Client: What is the target, and what do we start from?

Consultant: The target is an XRE family transcriptional regulator from Actinomycetes, possibly only one domain of it. Proteins of this family typically bind DNA through a helix-turn-helix fold.
Target sequence: MTPEQISATRRLVGLTADQLGEKLSINPRTIRGWESGKYSPGPSALEALLDVRATHDVDFESCLEVAKGGDSVSFPEGDGDRPNGWWLAIAARVIDRYPSATFHWV
The binder is a nanobody of 116 residues, numbered straight along the chain rather than by an antibody scheme.
Starting binder: EVQLVESGGGQVETGGSLRLSCQASGSTSRIRAMAWFRQRPGKEREFVATILLSNGSTTYGSSVKGRFTISRDNAKSTVYLQMNSLKPEDTAVYYCYAYRLSAPSWGQGTQVTVSS

Predicted complex (target, then binder):
């Protein structure tokens, strides 16, 4: 993955560098180094990043099915594993497909 | 491309158990996650369980947590859904789902019917 692809992936899943660092147990400085091109992720770190993306896409598919049916999409409240930015990124992806979709925090 | 074939569906009484299988074929080395979704009569397709193929990490929908277990056999390119303590509300078509970065793949579904 290029520095630009890493940065785009992190932003797609709605995490800050600090939040991604917490999720991967990696120093946020290292994540910023990946995105600037100063460092490259090793095979293990790349797999972990791709797993974060896969987890987000499964959550997205679940929310997309609710929106397709015309129901308001429920987001869970207060989660250190999936912070608010994670769910707002889901909302952006759902709206791209269904512009009239609505959301609520539970 | 990836093709998914579900099996193991059928009819069972309340409190019973079933084990679903989903075998993936084709370009299976690029699958990162596999999941089960279900569609109950008159309802939208809903998430049941997922497993990350890299490390075996699992996540469950709240209505099935503690009763259902997703597992994998990477050598056979197969995931399983063990369904215990089945309830009439579990009656649905169960779909296998495979995530790849390029495009998801869906199975054709297998019917599970839980009688009272």
């Amino acid at each position: 993955m290029t520095p630009e692809q890493i940065s785009a992936t992190r932003r797609l899943v709605g995490l800050t560098a600090d939040q991604l660092g917490e999720k991967l147990s990696i120093n946020p400085r290292t994540i910023r180094g990946w995105e600037s091109g100063k460092y490259s992720p090793g095979p293990s770190a790349l797999e972990a990043l791709l797993d974060v993306r896969a987890t987000h896409d499964v959550d997205f598919e679940s929310c997309l099915e609710v929106a397709k049916g015309g129901d308001s999409v429920s987001f869970p409240e207060g989660d250190g594993d999936r912070p608010n930015g994670w769910w707002l990124a889901i909302a952006a992806r759902v709206i791209d497909r269904y512009p009239s979709a609505t959301f609520h925090w539970v | 491309e990836v093709q998914l074939v579900e099996s193991g569906g059928g009819q069972v009484e309340t409190g019973g158990s079933l084990r679903l299988s989903c075998q993936a074929s084709g370009s299976t080395s690029r699958i990162r996650a596999m999941a089960w979704f279900r569609q109950r009569p008159g309802k939208e397709r809903e998430f049941v369980a997922t497993i990350l193929l890299s490390n075996g990490s699992t996540t469950y929908g709240s209505s099935v947590k503690g009763r259902f277990t997703i597992s994998r056999d990477n050598a056979k390119s197969t995931v399983y859904l063990q369904m215990n303590s089945l309830k009439p509300e579990d009656t649905a078509v169960y779909y296998c789902y495979a995530y790849r970065l390029s495009a998801p793949s869906w199975g054709q579904g297998t019917q599970v019917t839980v009688s009272s």

Client: How firm are the answers you will give me?

Consultant: Everything here is computed: the structures are models, and each outcome is a predicted shift in binding, not one observed at the bench.

Client: What does the site look like?

Consultant: It is mostly helical and rich in acid. Target Glu47, Asp51, Asp57, Glu61 and Glu65 supply negative charge, while Leu50, Ala54 and Val58 offer small greasy patches between them. Arg53 and Lys68 are the basic exceptions on the helices, and Arg82 sits in a loop nearby. The nanobody meets this surface with all three CDRs and part of its framework, including Phe37, Arg45, Phe47 and Trp106.

Client: Step 1 is Arg32→Glu, in CDR1. In the parent, Arg32 forms salt bridges with target Glu47 and Asp51, hydrogen-bonds to the backbone of Glu47 and lies against Leu50. For my report, what is the expected effect on binding?

Consultant: Expected to diminish it, by a large margin, so the parent stays. The model no longer finds a docking arrangement it trusts. The likely reason is charge: glutamate brings a negative group to a spot already lined with target acids.

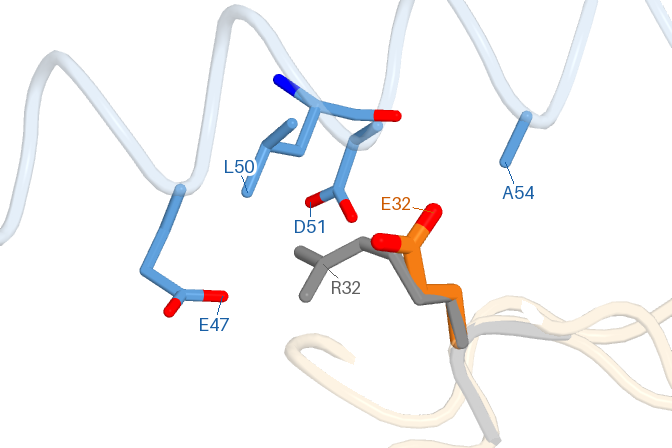
Step 1, Arg32→Glu, with the variant laid onto the earlier design's pose: old side chain gray, new one orange, target Glu47, Leu50, Asp51 and Ala54 blue. These views use one predicted model apiece and draw its polar contacts as dashes; the description keeps to bonds found in a majority of the models.

Client: Step 2 is Arg32→Tyr + Asn55→Lys. Arg32 has the contacts you know; Asn55, in CDR2, has no steady contact with the target. Relative to the parent, is the pair predicted to raise or lower binding?

Consultant: Lower it, most likely, and by a lot; the parent is unchanged. Neither new residue can be assigned reliable contacts, because the predicted complex loses its definition. Tyrosine cannot replace arginine's positive charge, which may matter here, but the two changes come together and the blame cannot be divided.

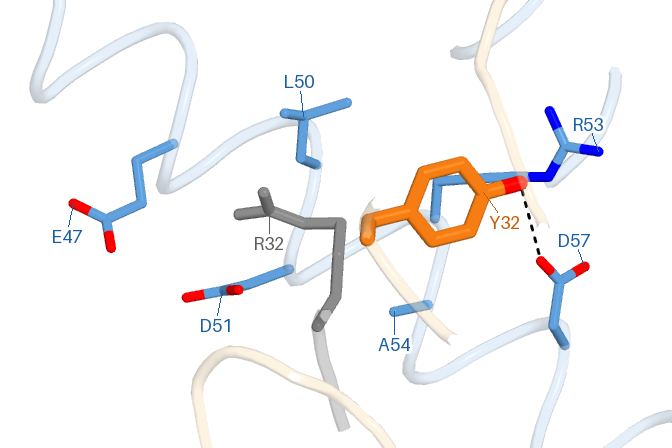
Step 2, close-up of Arg32→Tyr with target Glu47, Leu50, Asp51, Arg53, Ala54 and Asp57.

Client: Step 3 is Leu52→Trp, in CDR2. Leu52 rests against target Asp51. What's the predicted binding verdict?

Consultant: Unfavorable: much weaker binding is predicted, and Leu52 stays. No dependable placement emerges for the variant. Tryptophan is far larger than leucine, so crowding is a reasonable guess, though without a trusted pose it remains a guess.

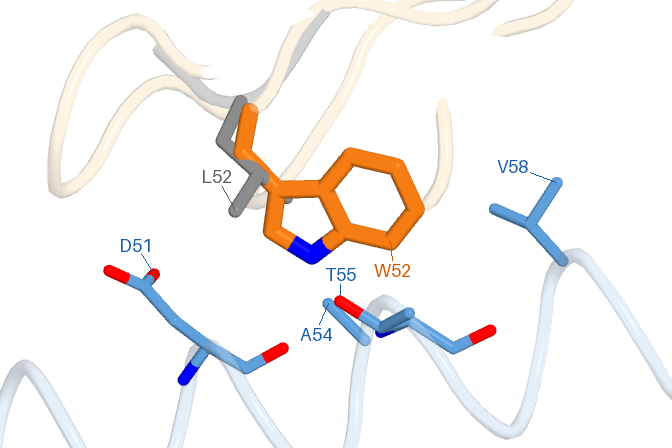
Step 3, Leu52→Trp, with the variant laid onto the earlier design's pose beside target Asp51, Ala54, Thr55 and Val58.

Client: Step 4 returns to CDR1 with Arg32→Val, replacing the arginine that pairs with Glu47 and Asp51. Would the complex be expected to be more or less stable?

Consultant: Less stable, by a wide margin in the prediction, so Arg32 is kept. Again the modelled interface is too uncertain to read. Valine is greasy and uncharged, so it can offer those two acids neither a salt bridge nor a side-chain hydrogen bond, which probably counts against it.

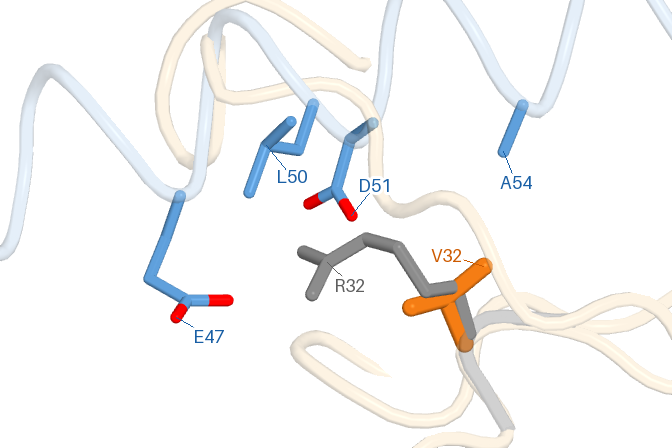
Step 4, Arg32→Val, with the variant laid onto the earlier design's pose near target Glu47, Leu50, Asp51 and Ala54.

Client: Step 5 is Ser54→Ile, in CDR2. Ser54 hydrogen-bonds to target Asp51. Is the change predicted to make this a weaker binder?

Consultant: Yes, a much weaker one by prediction; the parent keeps Ser54. The model gives no docking it stands behind. Isoleucine's side chain cannot hydrogen-bond, so it probably leaves Asp51 without a polar partner there.

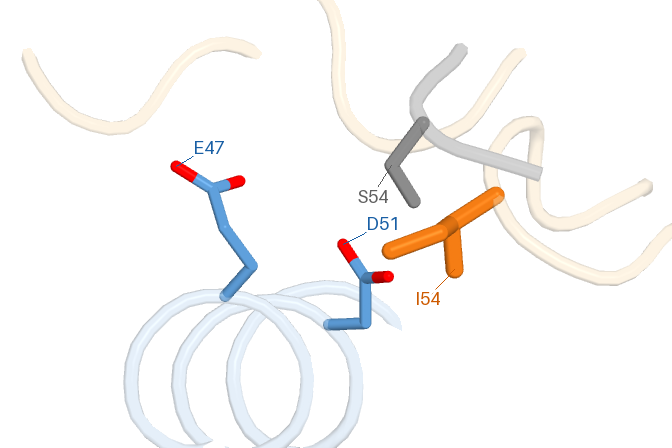
Step 5, close-up of Ser54→Ile with target Glu47 and Asp51.

Client: Step 6 is Leu52→Tyr + Ser54→Tyr. Both old residues meet Asp51, Leu52 by packing and Ser54 by a hydrogen bond. What is the expected effect on binding?

Consultant: A large loss is expected, and the parent stands. The pose dissolves into uncertainty once more. Two bulky aromatic rings replace two smaller side chains near the same aspartate, so crowding may contribute, but this step cannot say which tyrosine does the harm.

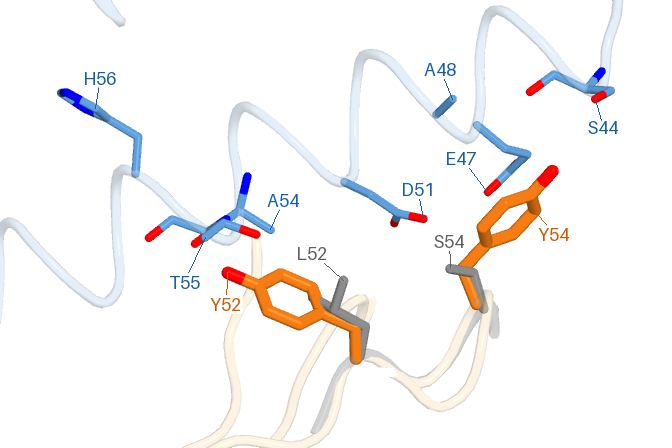
Step 6, Leu52→Tyr + Ser54→Tyr, with the variant laid onto the earlier design's pose near target Ser44, Glu47, Ala48, Asp51, Ala54, Thr55 and His56.

Client: Step 7 is Thr50→Ser, also in CDR2. Thr50 packs against target Val58. Is this predicted to raise or lower binding?

Consultant: Raise it, most likely, and by a large amount. Ser50 is carried forward into the new parent. Oddly, the serine makes only glancing contact with Val58, less than the threonine did. The listed contacts therefore do not explain the predicted gain; the most one can say is that a smaller residue is well accepted here.

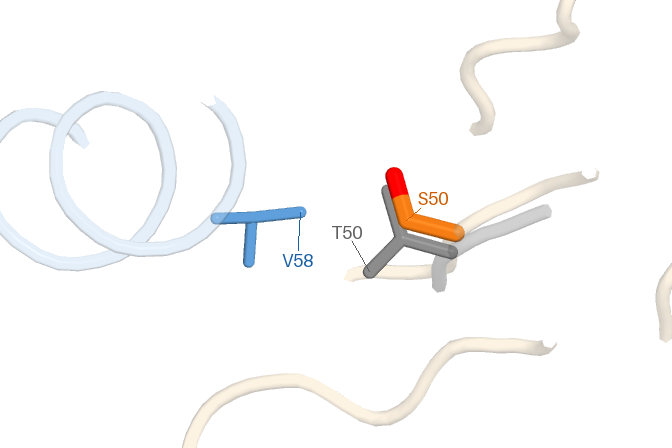
Step 7, close-up of Thr50→Ser beside target Val58.

Client: With Ser50 in place, step 8 is Arg32→Lys + Leu52→Ile. Arg32 still holds Glu47 and Asp51, and Leu52 still lies on Asp51. What's the predicted verdict?

Consultant: Unfavorable, with a large predicted drop; the parent remains. Both swaps look conservative, since lysine keeps the positive charge and isoleucine stays greasy, yet the model cannot place the complex with any assurance. The cause is unclear, and the pair hides whether one change or both are at fault.

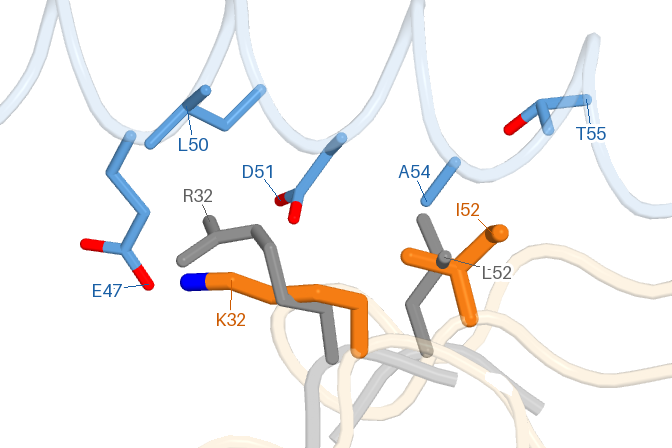
Step 8, close-up of Arg32→Lys + Leu52→Ile with target Glu47, Leu50, Asp51, Ala54 and Thr55.

Client: Step 9 is Leu52→Gly, which takes away the side chain packed on Asp51. Is the complex expected to be more stable or less?

Consultant: Much less stable, according to the prediction, so Leu52 remains. The interface is again poorly defined. Glycine has no side chain to pack with, and the loss of that contact is the simplest explanation.

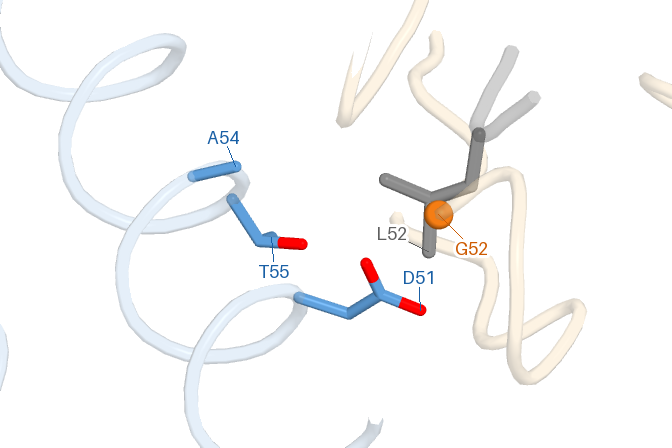
Step 9, close-up of Leu52→Gly with target Asp51, Ala54 and Thr55.

Client: Step 10 is Leu52→Lys, which puts a positive charge where leucine packs on an acidic residue. Is the result predicted to be a weaker binder?

Consultant: Yes, predicted to be far weaker, and the parent does not change. One might expect lysine to pair with Asp51, but no trustworthy pose shows it doing so. Having an acid nearby seems not to be enough; leucine's greasy character may matter more at this position.

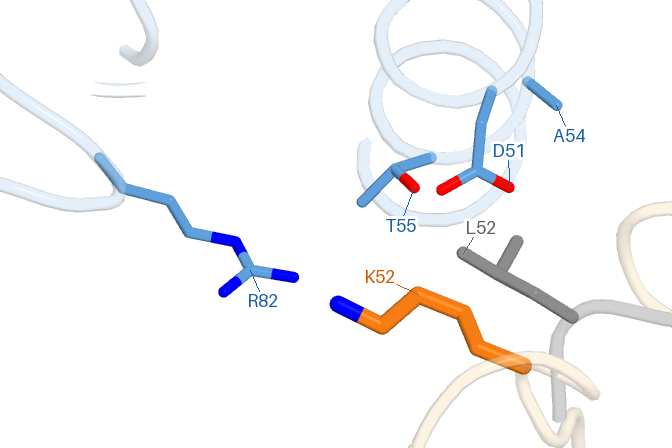
Step 10, close-up of Leu52→Lys with target Asp51, Ala54, Thr55 and Arg82.

Client: Step 11 is Leu101→Arg, in CDR3. Leu101 packs against target Arg53. What is the expected effect on binding?

Consultant: Essentially none is expected, so the parent is kept as it is. Arg101 holds no steady contact with the target, plausibly because it and Arg53 are both positive. Leu52's packing on Asp51 also drops out of this model. That binding is predicted to hold anyway suggests that Leu101's contact contributes little.

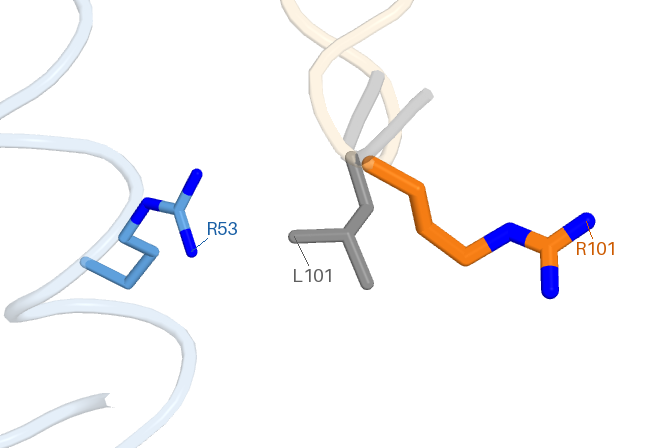
Step 11, close-up of Leu101→Arg beside target Arg53.

Client: Step 12 is Ala33→Ile, in CDR1. Ala33 only grazes target Ala54 and Val58. Is isoleucine predicted to raise or lower binding?

Consultant: Raise it, most likely, by a plain margin, and Ile33 joins the parent. It now packs properly on Ala54 and Val58, and extra greasy surface against greasy neighbors is the likely benefit. Other contacts shift too: Arg45's backbone hydrogen-bonds to Glu65, and Tyr97 packs on Val58 and takes over from Tyr99 the hydrogen bond to Asp57. Trp106 no longer packs on Glu61.

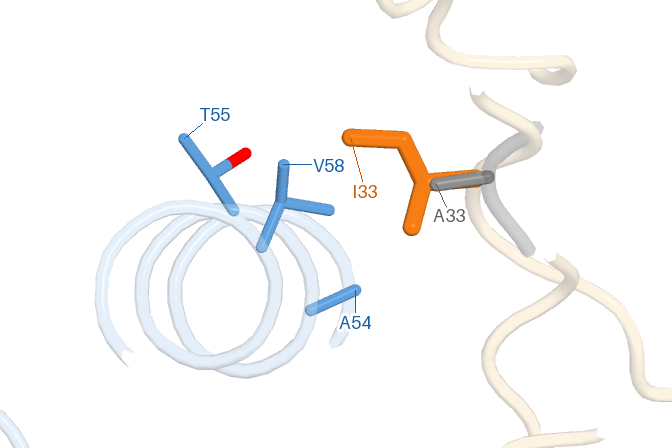
Step 12, close-up of Ala33→Ile with target Ala54, Thr55 and Val58.

Client: Step 13 is Ser54→His. Ser54 still hydrogen-bonds to Asp51. What's the predicted verdict?

Consultant: Unfavorable: weaker binding is predicted, though not as dramatically as with Ser54→Ile. The parent keeps its serine. His54 preserves the hydrogen bond to Asp51, so that bond alone does not secure the result. Elsewhere Glu44 gains packing on Glu65, while Tyr97 loses its hydrogen bond to Asp57, which may be part of the cost.

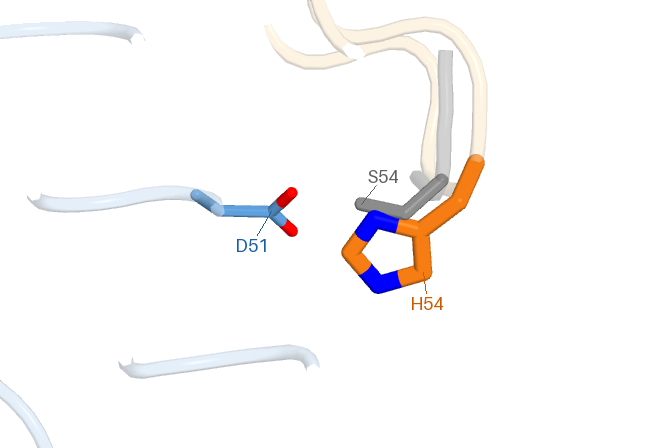
Step 13, close-up of Ser54→His beside target Asp51.

Client: Step 14 is Leu52→His + Leu101→Phe. Leu52 packs on Asp51, and Leu101 now packs on target Leu50. Is the complex expected to be more or less stable?

Consultant: Far less stable, by prediction, so neither change is kept. This time the contacts can be read: His52 still packs on Asp51 and even adds a hydrogen bond to Thr55, while Phe101 scarcely meets Leu50. The weakened packing at 101 may hurt, but it hardly accounts for so large a fall, and the two changes are not separated.

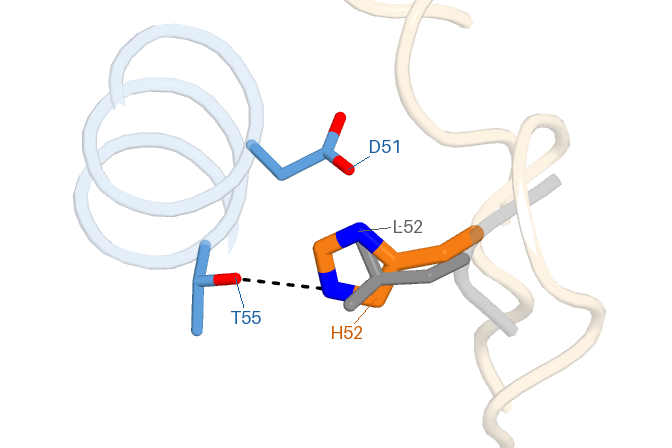
Step 14, close-up of Leu52→His with target Asp51 and Thr55.

Client: Step 15 is Ile33→Thr, at the position that packs on Ala54 and Val58. Is this predicted to make the binder weaker?

Consultant: Yes, much weaker, according to the prediction; Ile33 stays. Thr33 keeps its packing on Val58 but loses Ala54. Threonine is more polar and less greasy than isoleucine, which probably suits this patch less well. Tyr97 also loses its contacts with Asp57 and Val58, while Trp106 regains packing on Glu61.

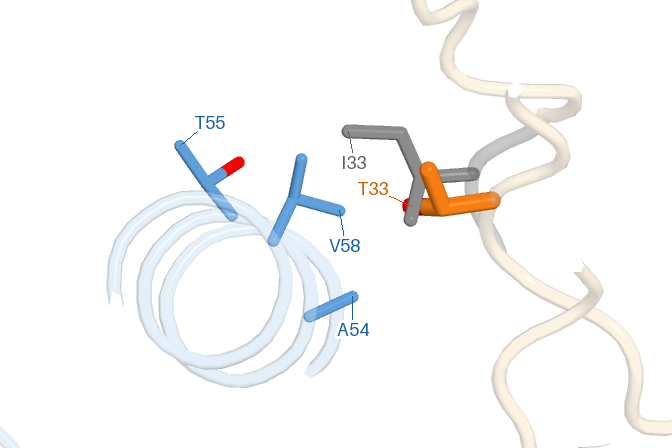
Step 15, close-up of Ile33→Thr with target Ala54, Thr55 and Val58.

Client: Step 16 is Tyr99→Val, in CDR3. In the current parent, Tyr99 hydrogen-bonds to Arg53 and packs on Ala54 and Asp57. What is the expected effect on binding?

Consultant: Expected to enhance it, plainly, and Val99 enters the parent. It still packs on Ala54 and Asp57, so a compact greasy side chain appears sufficient here without tyrosine's hydrogen bond. Around it, Ile33 reaches Thr55, Ser102 hydrogen-bonds to Arg53 and Trp106 packs on Glu61, although Tyr97 gives up its contacts with Asp57 and Val58.

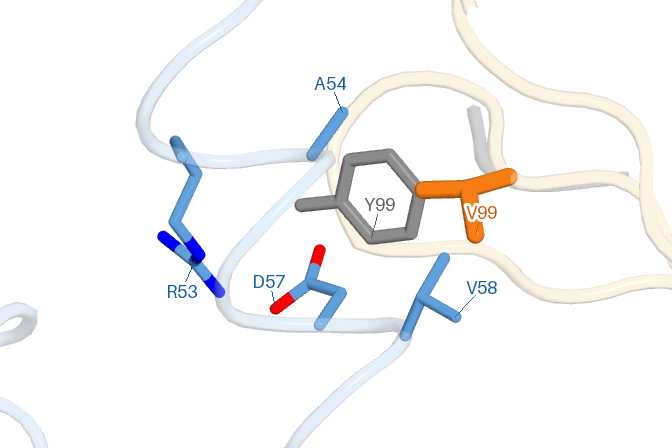
Step 16, close-up of Tyr99→Val with target Arg53, Ala54, Asp57 and Val58.

Client: Step 17 is Thr28→Gly + Pro104→Ala, one in CDR1 and one in CDR3. Neither old residue steadily touches the target. Is the pair predicted to raise or lower binding?

Consultant: Raise it, most likely, by a plain margin, and both changes are carried forward. Neither new residue steadily touches the target either, and the model even loses two hydrogen bonds, from Arg45's backbone to Glu65 and from Ser102 to Arg53. The contacts do not explain this predicted gain, and it cannot be assigned to either change alone.

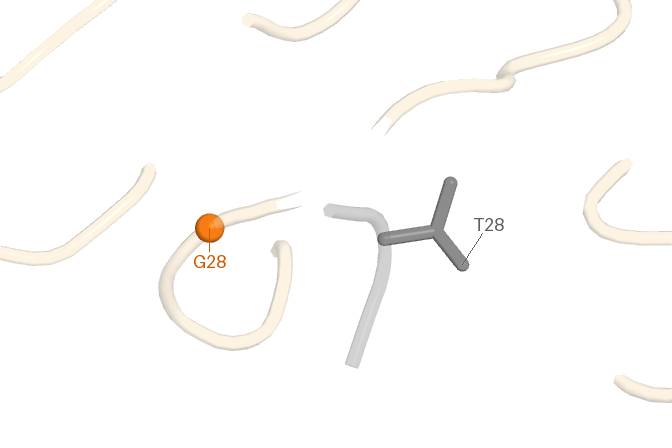
Step 17, close-up of Thr28→Gly, with the old binder laid onto the new pose and no target residue close enough to be drawn.

Client: Step 18 tries Leu52→Tyr by itself, with leucine again packing on Asp51. What's the predicted verdict?

Consultant: Unfavorable, with a large predicted loss; leucine stays. Tyr52 gains a hydrogen bond to Thr55 but gives up the packing on Asp51, and the new polar contact does not appear to compensate. The step also indicates that tyrosine at 52 is predicted to be harmful without any change at 54, at least in this parent.

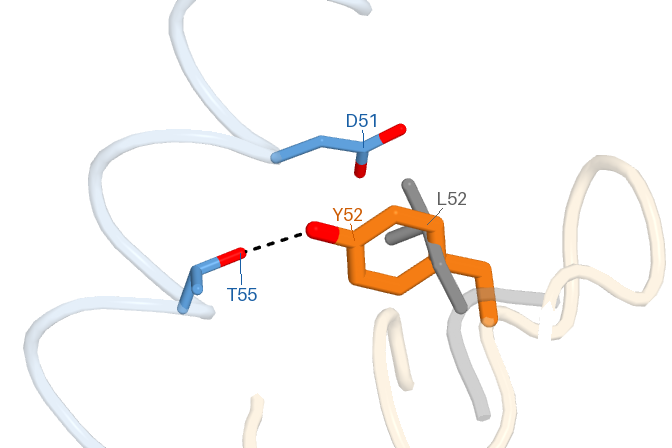
Step 18, close-up of Leu52→Tyr with target Asp51 and Thr55.

Client: Step 19 is Arg32→Lys + Leu52→Phe. Arg32 pairs with Glu47 and Asp51, hydrogen-bonds to Glu47's backbone and packs on Leu50 and Ala54; Leu52 packs on Asp51. Is the complex expected to be more or less stable?

Consultant: Much less stable, by prediction, and the parent stands. Lys32 retains both salt bridges and Phe52 still packs on Asp51, but the hydrogen bond to Glu47's backbone is gone, as is Ser54's bond to Asp51. Those losses may explain the drop, though the pair leaves each change's share unknown.

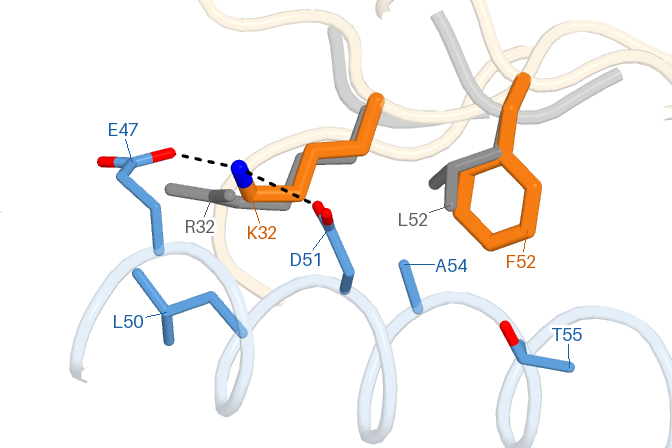
Step 19, close-up of Arg32→Lys + Leu52→Phe with target Glu47, Leu50, Asp51, Ala54 and Thr55.

Client: So which design finishes best?

Consultant: The parent from step 17, carrying Thr28→Gly, Ala33→Ile, Thr50→Ser, Tyr99→Val and Pro104→Ala. It is predicted to bind far better than the starting nanobody, and its modelled interface is well defined.
Final binder: EVQLVESGGGQVETGGSLRLSCQASGSGSRIRIMAWFRQRPGKEREFVASILLSNGSTTYGSSVKGRFTISRDNAKSTVYLQMNSLKPEDTAVYYCYAVRLSAASWGQGTQVTVSS

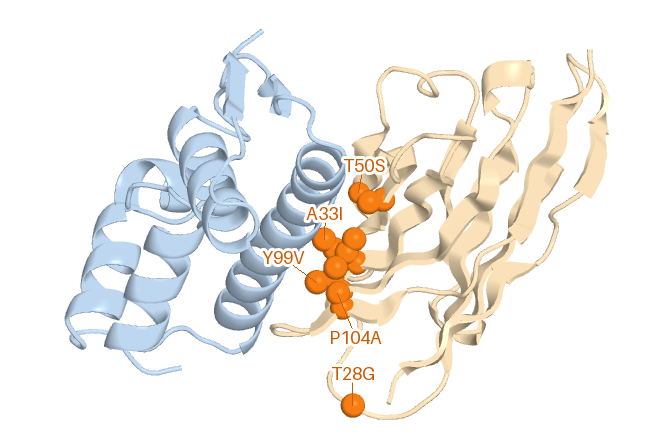
The whole final complex, target pale blue and binder pale orange, with the side chains that differ from the start as orange spheres.

Client: What, then, does this target want from a binder?

Consultant: The predictions favor arginine at 32, facing Glu47 and Asp51. Glutamate and valine each fail there alone; tyrosine and lysine fail only in company with other changes, so their own effects are unknown. At 52 the predictions favor leucine against Asp51: tryptophan, glycine, lysine and tyrosine all lose heavily by themselves, and isoleucine, histidine and phenylalanine lose in pairs. At 54, small polar serine is preferred; isoleucine is much worse, and histidine is worse even with its hydrogen bond intact.

Beside Ala54 and Val58, position 33 favors a greasy, fairly bulky side chain, with isoleucine ahead of both alanine and threonine. Position 99 favors compact valine over tyrosine, and position 50 favors serine over threonine, for reasons the contacts leave open. Position 101 is predicted to tolerate arginine in place of leucine. The predicted gain from Gly28 and Ala104 is known only for the two together.

The framework also contributes: Phe37, Phe47 and Trp106 pack on the helices, and Arg45 forms a salt bridge with Glu65. None of these was varied, so their importance is inferred from contacts alone. What the predictions say to avoid is clearer: a negative or greasy side chain at 32, any replacement of Leu52 tried so far, and the assumption that one new hydrogen bond will pay for lost packing.